The target is peptide deformylase from Bacillales.

Target sequence: MAELMIRKLGDPVLRKVCKPITSITDREQKLLQNLIDTLYADPGRAGLAAPQVGYLKRIAVLDCGDGLVELINPEMISQSGETFEYEACLSLPGMYGAVKRAESIVVKTLNRQGEEQIIEASGHKARCIQHEMDHLDGILYIDHVKNGHLFQEKTKKPVDVYQMIQLSKQNAL

Starting minibinder: MTDAELVDEFERKMAENHAAHPGDRLPFLDAYRAFFNDPEYGRVITLEVRRELKRRYPHMFIL

Computed backbone of the complex, before any changes:
């Protein structure tokens, strides 16, 4: 069992752009399995991207209830509609905020055999995929949250979004 | 217990928490984690039980 440590707000790895996978070797297969193990290690987790565990590779995993989805070099092909709902992130514990996302998406990705796959998703699954793909570009959900729409989980009190974004970038230099 | 019975059992326990804390995510998450860490239920909960609860309560889970 190789559950990886989840990096938190302020770690510069969360703000870097991940590099594409050029080949899927045993090393990438091992990382993919470790991400999966980490995803399922806590039943409250729906998604996880490689930079959240310290690897700047374009790999993410999620399971929103419809089965495991593996994203390798994912590319947005199309998006339509919009929804406005709360999100929380494993790298920003104790907070949640309202985020606008496309309602429906089409994504091209590789599977673990390096074969191209098309994923069509809507609603919450689409939201989860967009959240994870943002991580691969160093984008956190708070980047999409208007001030007044970020809250502390325990108190329900507003959190200053600009202060959180500043904290996320202060160590990136 | 079957997967269906485990989901029913969780919903029964959650209904008690929801009545005390309607619409509050913290009581839901506390109940959810306690259920999956329970010495009796935690060892028999399958991945399909986890997926069914995610489908029923999608905004309660962490992306």
């Amino acid at each position: 069992m190789a559950e990886l440590m989840i990096r938190k707000l302020g770690d510069p790895v969360l703000r870097k752009v991940c590099k594409p996978i050029t080949s899927i070797t045993d090393r990438e297969q091992k990382l993919l399995q470790n991400l999966i193990d980490t995803l399922y290690a806590d039943p409250g987790r729906a998604g996880l991207a490689a930079p959240q565990v310290g690897y700047l590779k374009r790999i993410a995993v999620l399971d929103c209830g419809d089965g495991l989805v593996e994203l390798i070099n994912p590319e947005m092909i199309s998006q339509s509609g919009e929804t406005f709902e709360y999100e929380a992130c494993l790298s920003l514990p104790g907070m949640y905020g309202a985020v606008k996302r496309a309602e429906s998406i089409v994504v091209k990705t590789l599977n673990r055999q390096g074969e191209e796959q098309i994923i069509e998703a809507s609603g919450h699954k689409a939201r989860c995929i967009q959240h994870e793909m943002d991580h691969l570009d160093g984008i956190l959900y708070i980047d999409h949250v208007k001030n007044g729409h970020l809250f502390q989980e325990k108190t329900k009190k507003p959190v200053d979004v600009y202060q959180m974004i500043q904290l996320s970038k202060q160590n990136a230099l | 217990m079957t997967d269906a019975e485990l989901v029913d059992e969780f919903e029964r326990k959650m209904a008690e928490n929801h009545a005390a804390h309607p619409g509050d995510r913290l009581p839901f998450l506390d109940a959810y984690r306690a259920f999956f860490n329970d010495p009796e239920y935690g060892r028999v909960i399958t991945l399909e039980v986890r997926r069914e609860l995610k489908r029923r309560y999608p905004h309660m889970f962490i992306l």

All structures and binding effects described here are computed, not measured, and may be mistaken.

Q: The first trial changes L to H at position 63, the binder's last residue. L63 lies against target E87, R127, C128 and H131, and its backbone hydrogen bonds to A88. How does histidine fare?

A: It ranks worse, and the starting design remains the parent. The calculation cannot place this binder reliably, so its contacts are unknown. A polar ring may fit this pocket less well than a nonpolar branch.

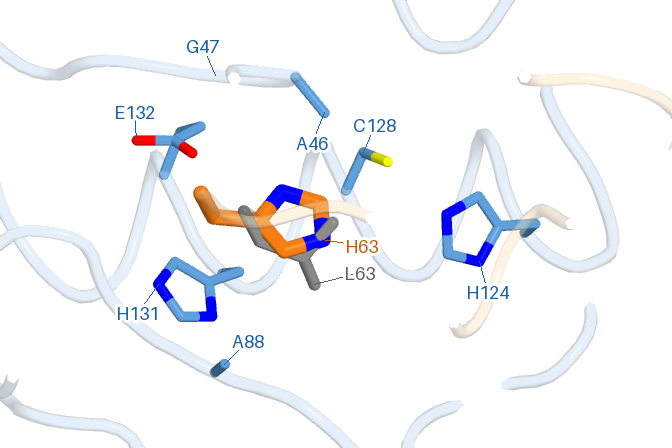
L to H at binder position 63 near target A88, C128 and H131, with the old side chain gray, the new one orange and target residues blue. Here and below, any dashes link polar atoms that lie close in one sampled model; the text goes by what most predictions agree on, which may be fewer bonds.

Q: Binder R55, in helix 4, touches target G65 and hydrogen bonds to its backbone. I62, in the tail, makes backbone hydrogen bonds with G44 and A46 and rests on A88, C89 and L90. What follows from R to S at position 55 with I to M at position 62?

A: Predicted binding is reduced. S55 only grazes C64 and G65, and binder K54 loses C64. M62 keeps the backbone bonds and L90 but leaves A88 and C89. Looser packing at either position could be responsible.

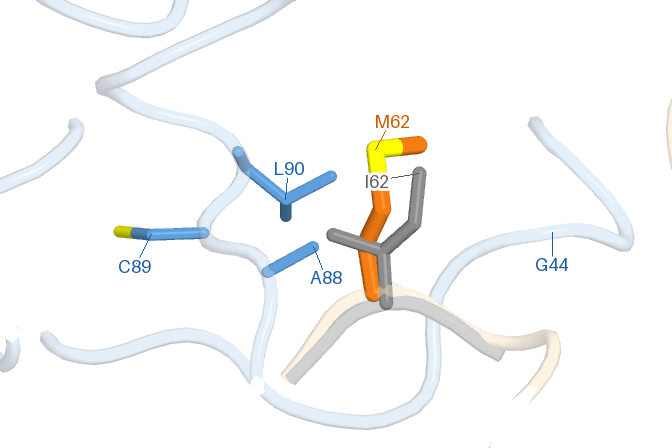
I to M at position 62, with target G44, A88, C89 and L90.

Q: Binder K54, in helix 4, hydrogen bonds to the backbones of target R45 and D63 and touches C64. What about K to E at position 54?

A: The calculation disfavors it. E54 touches C64 and G65, but the hydrogen bonds are gone. Glutamate cannot donate to backbone carbonyls, and its negative charge, now close to D63, is probably repelled.

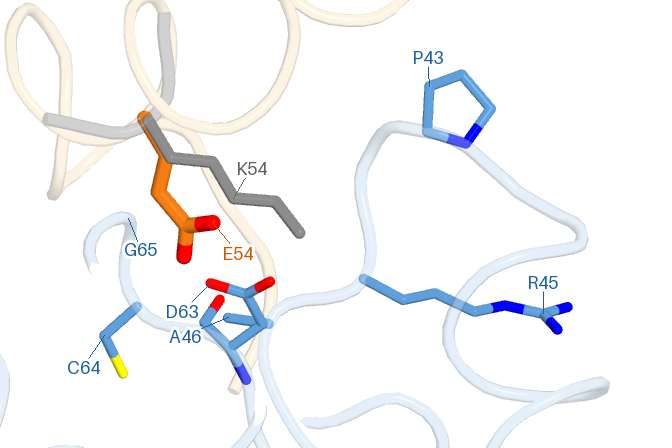
K to E at position 54, with target R45, D63, C64 and G65.

Q: Binder H18, in helix 1, has no lasting target contact, while L26, in helix 2, leans on target K154. How do H to E at position 18 and L to V at position 26 fare together?

A: The pair ranks better, and this design becomes the parent. E18 also stays clear of the target, while V26 sits against E153 instead of K154. The shorter side chain may suit this target loop, but neither substitution is tested alone.

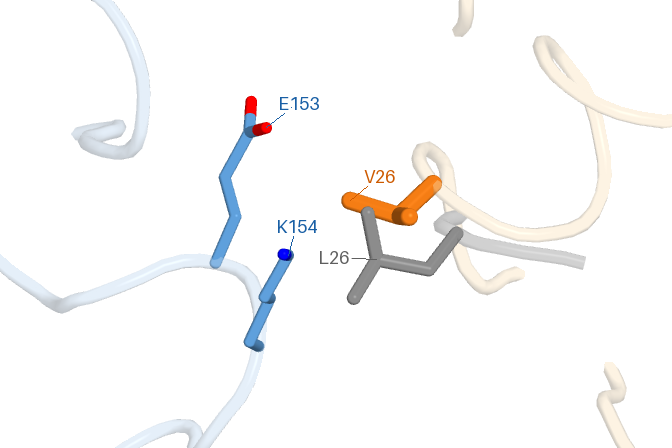
L to V at position 26, with target E153 and K154.

Q: Binder K54 bonds to the backbones of target R45 and D63, beside C64. What does K to R at position 54 do?

A: Predicted binding is reduced. R54 bonds to the backbones of P43 and R45 and touches G65, giving up D63 and C64. Binder R33 gains contact with P43, but L47 loses Y40, and R50 loses both its bond to Y40 and its contact with P43. Positive charge seems insufficient here, perhaps because the larger group displaces the helix.

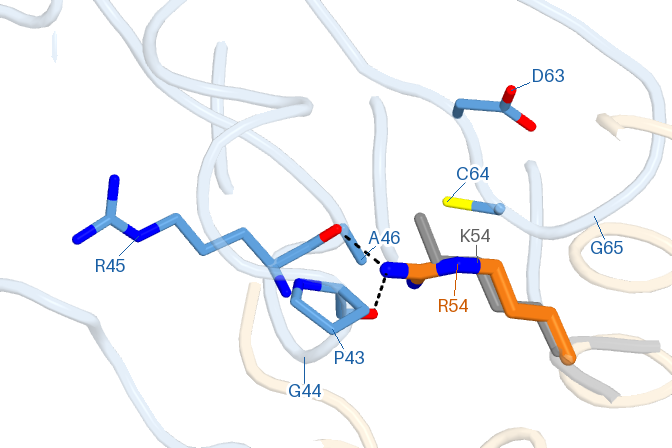
K to R at position 54, with target P43, R45, D63 and G65.

Q: Binder R50, in helix 4, lies along target Y40 and P43 and hydrogen bonds to the Y40 backbone. What happens with R to L at position 50?

A: The design ranks worse. L50 retains only P43. A nonpolar side chain may be poorly suited to the exposed backbone carbonyls nearby.

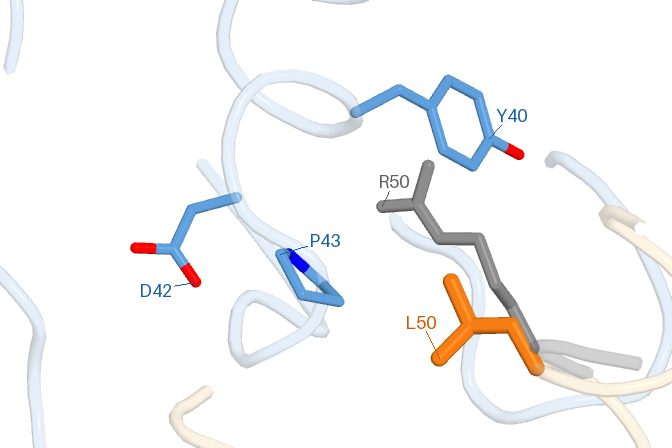
R to L at position 50, with target Y40, D42 and P43.

Q: Starting from the same arginine, with its contacts to target Y40 and P43, what about R to Q at position 50?

A: Predicted binding is essentially unchanged, and the parent is kept. Q50 just brushes P43, while binder R25 gains close contact with target E153. Arginine's hydrogen bond thus appears dispensable. Glutamine may be tolerated where leucine is not because it is polar, or the new contact may compensate.

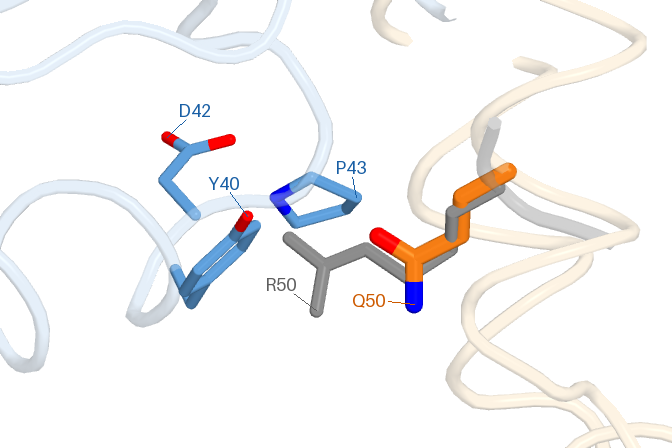
R to Q at position 50, with target Y40, D42 and P43.

Q: Binder R33, in helix 2, forms a salt bridge with target D42. R51, in helix 4, forms one with D63, hydrogen bonds to Y40 and lies against D63, G65 and G67. What comes of R to D at position 33 with R to T at position 51?

A: The pair is strongly disfavored, and no dependable binding arrangement emerges. Aspartate would presumably repel D42, and threonine is short and uncharged, but the trial cannot divide the blame.

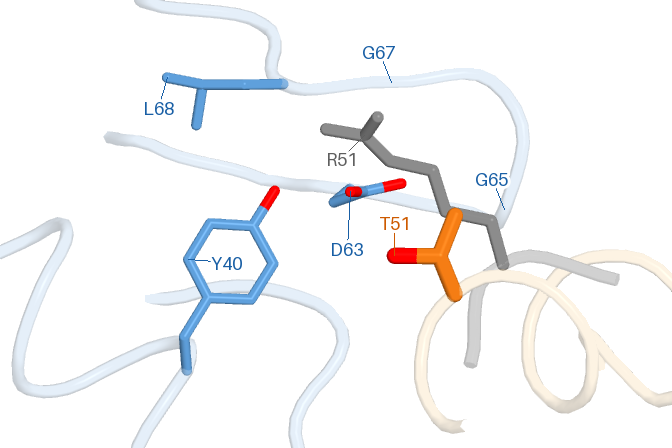
R to T at position 51, with target Y40, D63, G65 and G67.

Q: Binder R51 spans target Y40, D63, G65 and G67. How does R to K at position 51 compare?

A: It ranks far worse, with the binder's placement uncertain. Lysine preserves the charge, so what matters is probably arginine's flat, branched tip, which can bond to D63 and Y40 at once.

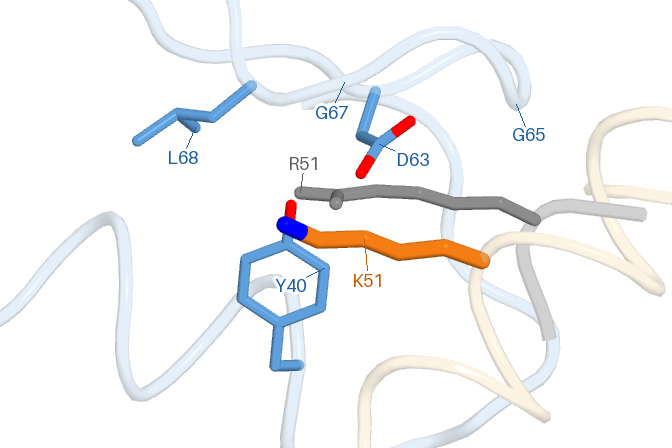
R to K at position 51, with target Y40, D63, G65 and G67.

Q: Binder F36, in helix 2, covers target P43, and L47, in helix 4, touches Y40. What about F to W at position 36 with L to I at position 47?

A: Predicted binding is reduced. W36 and I47 keep the same partners, so the contacts do not explain the loss. The bulkier ring, or isoleucine's lower helix preference, might contribute.

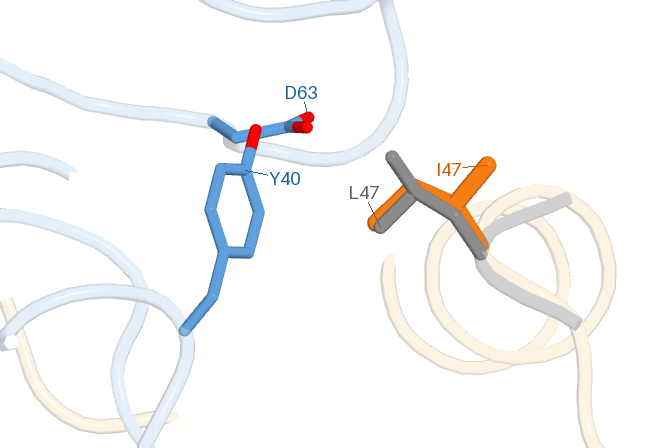
L to I at position 47, with target Y40 and D63.

Q: Binder R51 bonds to target Y40 and D63 and rests on G65 and G67. What is the effect of R to G at position 51?

A: Predicted binding is greatly reduced. G51 has only a faint contact with G65, which binder K54 now also touches. Losing arginine's bonds and packing is the likely cause, and glycine may also loosen the helix.

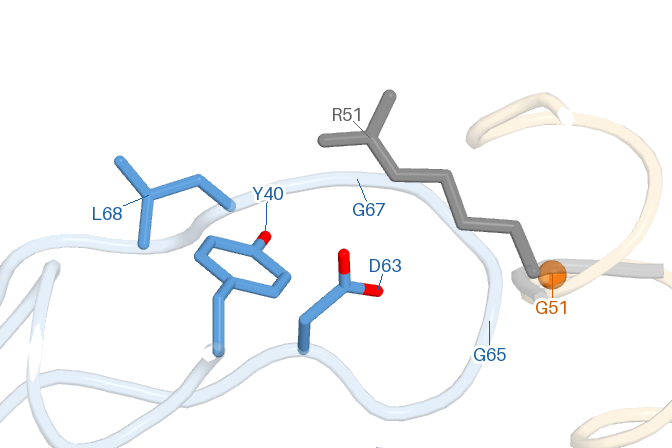
R to G at position 51, with target Y40, D63, G65 and G67.

Q: Binder L29, in helix 2, makes light contact with target G44. What does L to F at position 29 bring?

A: This design ranks worse. F29 meets target E153, while binder Y32 gains G44 and K54 gains G65. However, binder R25 loses its salt bridge to E153, suggesting that the ring intrudes on a more useful charge pair.

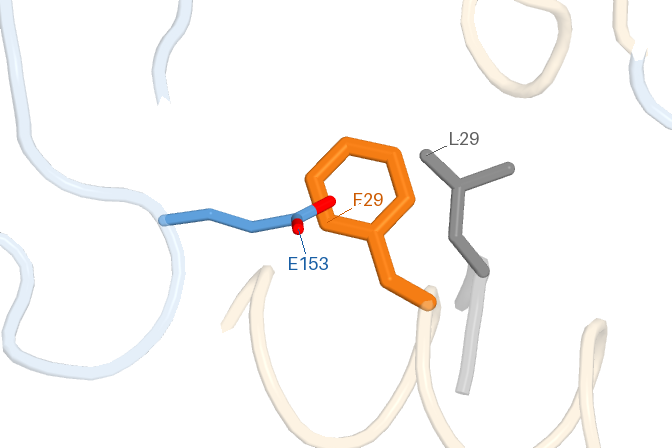
L to F at position 29 near target E153, with the old binder laid onto the new pose.

Q: Binder E11, in helix 1, has no persistent contact with the target. What happens with E to K at position 11?

A: Predicted binding is greatly improved, and this design becomes the parent. K11 makes no persistent contact either. Binder R25 settles against E153 and R33 against D42 and P43, while R50 leaves P43. The effect appears indirect: reversing the charge may adjust the binder's helices or suit the acidic residues around the site, but the contacts do not settle the cause.

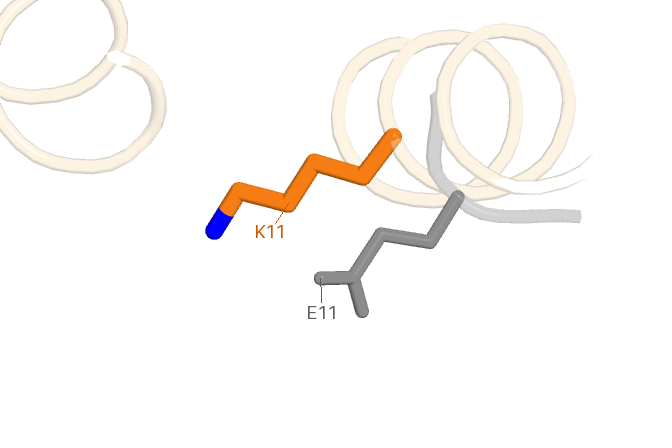
E to K at position 11, with no target residue close enough to be drawn.

Q: Binder R25, in helix 2, lies against target E153 in a salt bridge. L63 sits among E87, R127, C128 and H131 and bonds to the A88 backbone. How do R to N at position 25 and L to S at position 63 fare?

A: The calculation strongly disfavors them and finds no trustworthy pose. Asparagine cannot form the salt bridge, and serine would fill little of the pocket. Either or both could matter.

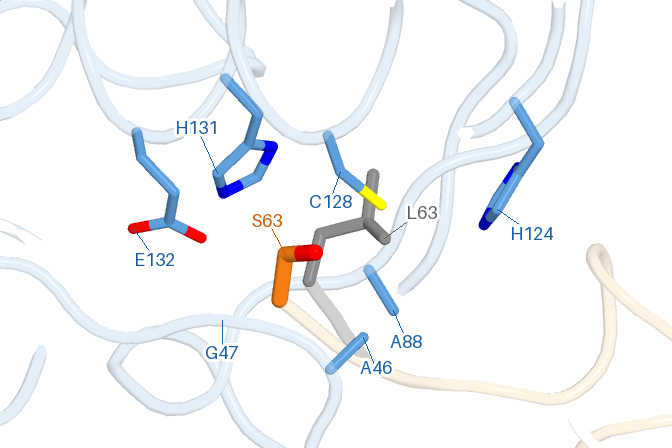
L to S at position 63, with target A88, C128 and H131.

Q: Binder R51 links target Y40 and D63 beside G65 and G67, while L63 occupies the pocket lined by E87, R127, C128 and H131. What about R to Q at position 51 with L to R at position 63?

A: The combination ranks worse. Q51 hydrogen bonds to D63 and touches G65, but loses the salt bridge, Y40 and G67. R63 makes backbone bonds with A88 and L90 and keeps C128 and H131, but leaves E87 and R127. The extra backbone bond apparently does not offset the losses, whose separate costs are unknown.

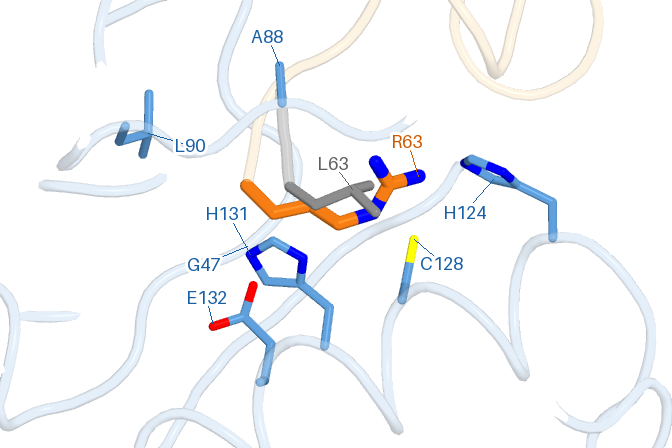
L to R at position 63, with target A88, L90, C128 and H131.

Q: Binder F61, in the tail, lies over target P43 and G44. What follows from F to G at position 61?

A: Predicted binding is sharply reduced, and the complex cannot be modelled with confidence. Glycine removes the ring and adds flexibility, which probably unsettles I62 and L63 as well.

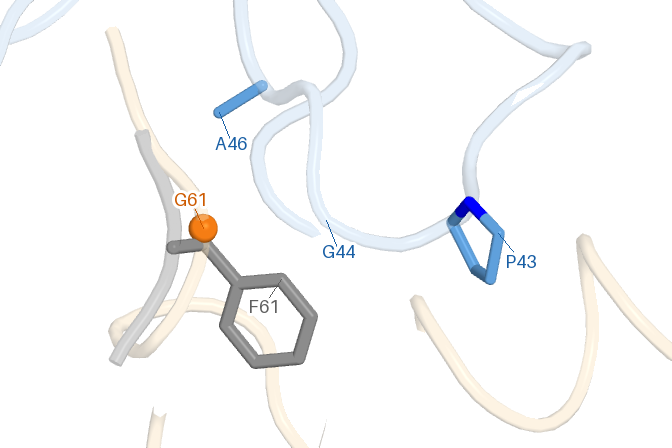
F to G at position 61, with target P43, G44 and A46.

Q: Binder L47 and R50 both touch target Y40, and in this parent R50 bonds to the backbones of Y40 and D42. What is the result of L to V at position 47 with R to E at position 50?

A: The pair ranks far worse. V47 keeps Y40, while E50 bonds only to the G44 backbone. Binder R25 loses its packing against E153, R33 against D42, and F61 against P43. A negative charge near D42 may shift the interface, though valine could share the blame.

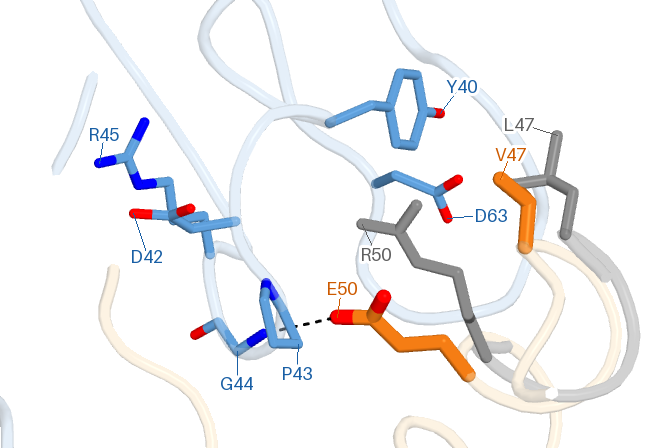
L to V at position 47 and R to E at position 50, with target Y40, D42, P43 and G44.

The best design carries E to K at position 11, H to E at position 18 and L to V at position 26. It ranks far better than the start, and its interface is predicted with confidence.

Final sequence: MTDAELVDEFKRKMAENEAAHPGDRVPFLDAYRAFFNDPEYGRVITLEVRRELKRRYPHMFIL

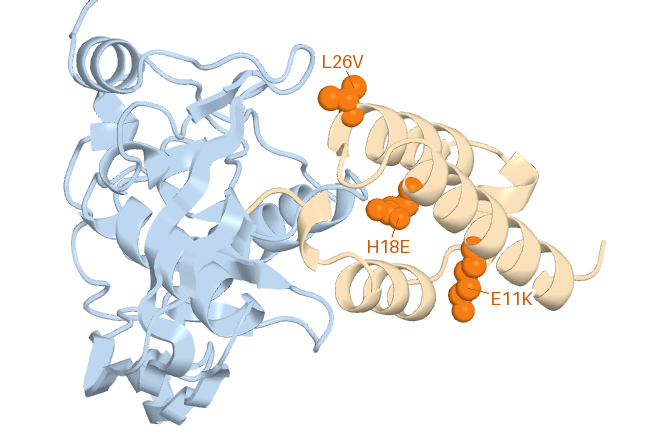
The final complex, with the target pale blue, the binder pale orange and the side chains that differ from the start as orange spheres.

The predictions favor a binder with arginine at position 51, joining target Y40 and D63, and lysine at 54, reaching the backbones of R45 and D63. They favor a nonpolar tail, with F61 over P43 and G44, I62 bonded to the backbones of G44 and A46, and L63 in the pocket by C128 and H131. Binder R25 and R33 pair with target E153 and D42, and R55 bonds to G65, though these arginines and I62 are only changed alongside other residues. Position 50 accepts arginine or glutamine. Away from the interface, lysine at 11 is strongly favored over glutamate.

The calculation disfavors acidic side chains facing target D63 and probably D42, a leucine at 50, a larger ring at 29, and glycine at 51 or 61. It also disfavors swapping lysine and arginine at 51 or 54, where shape appears to matter along with charge.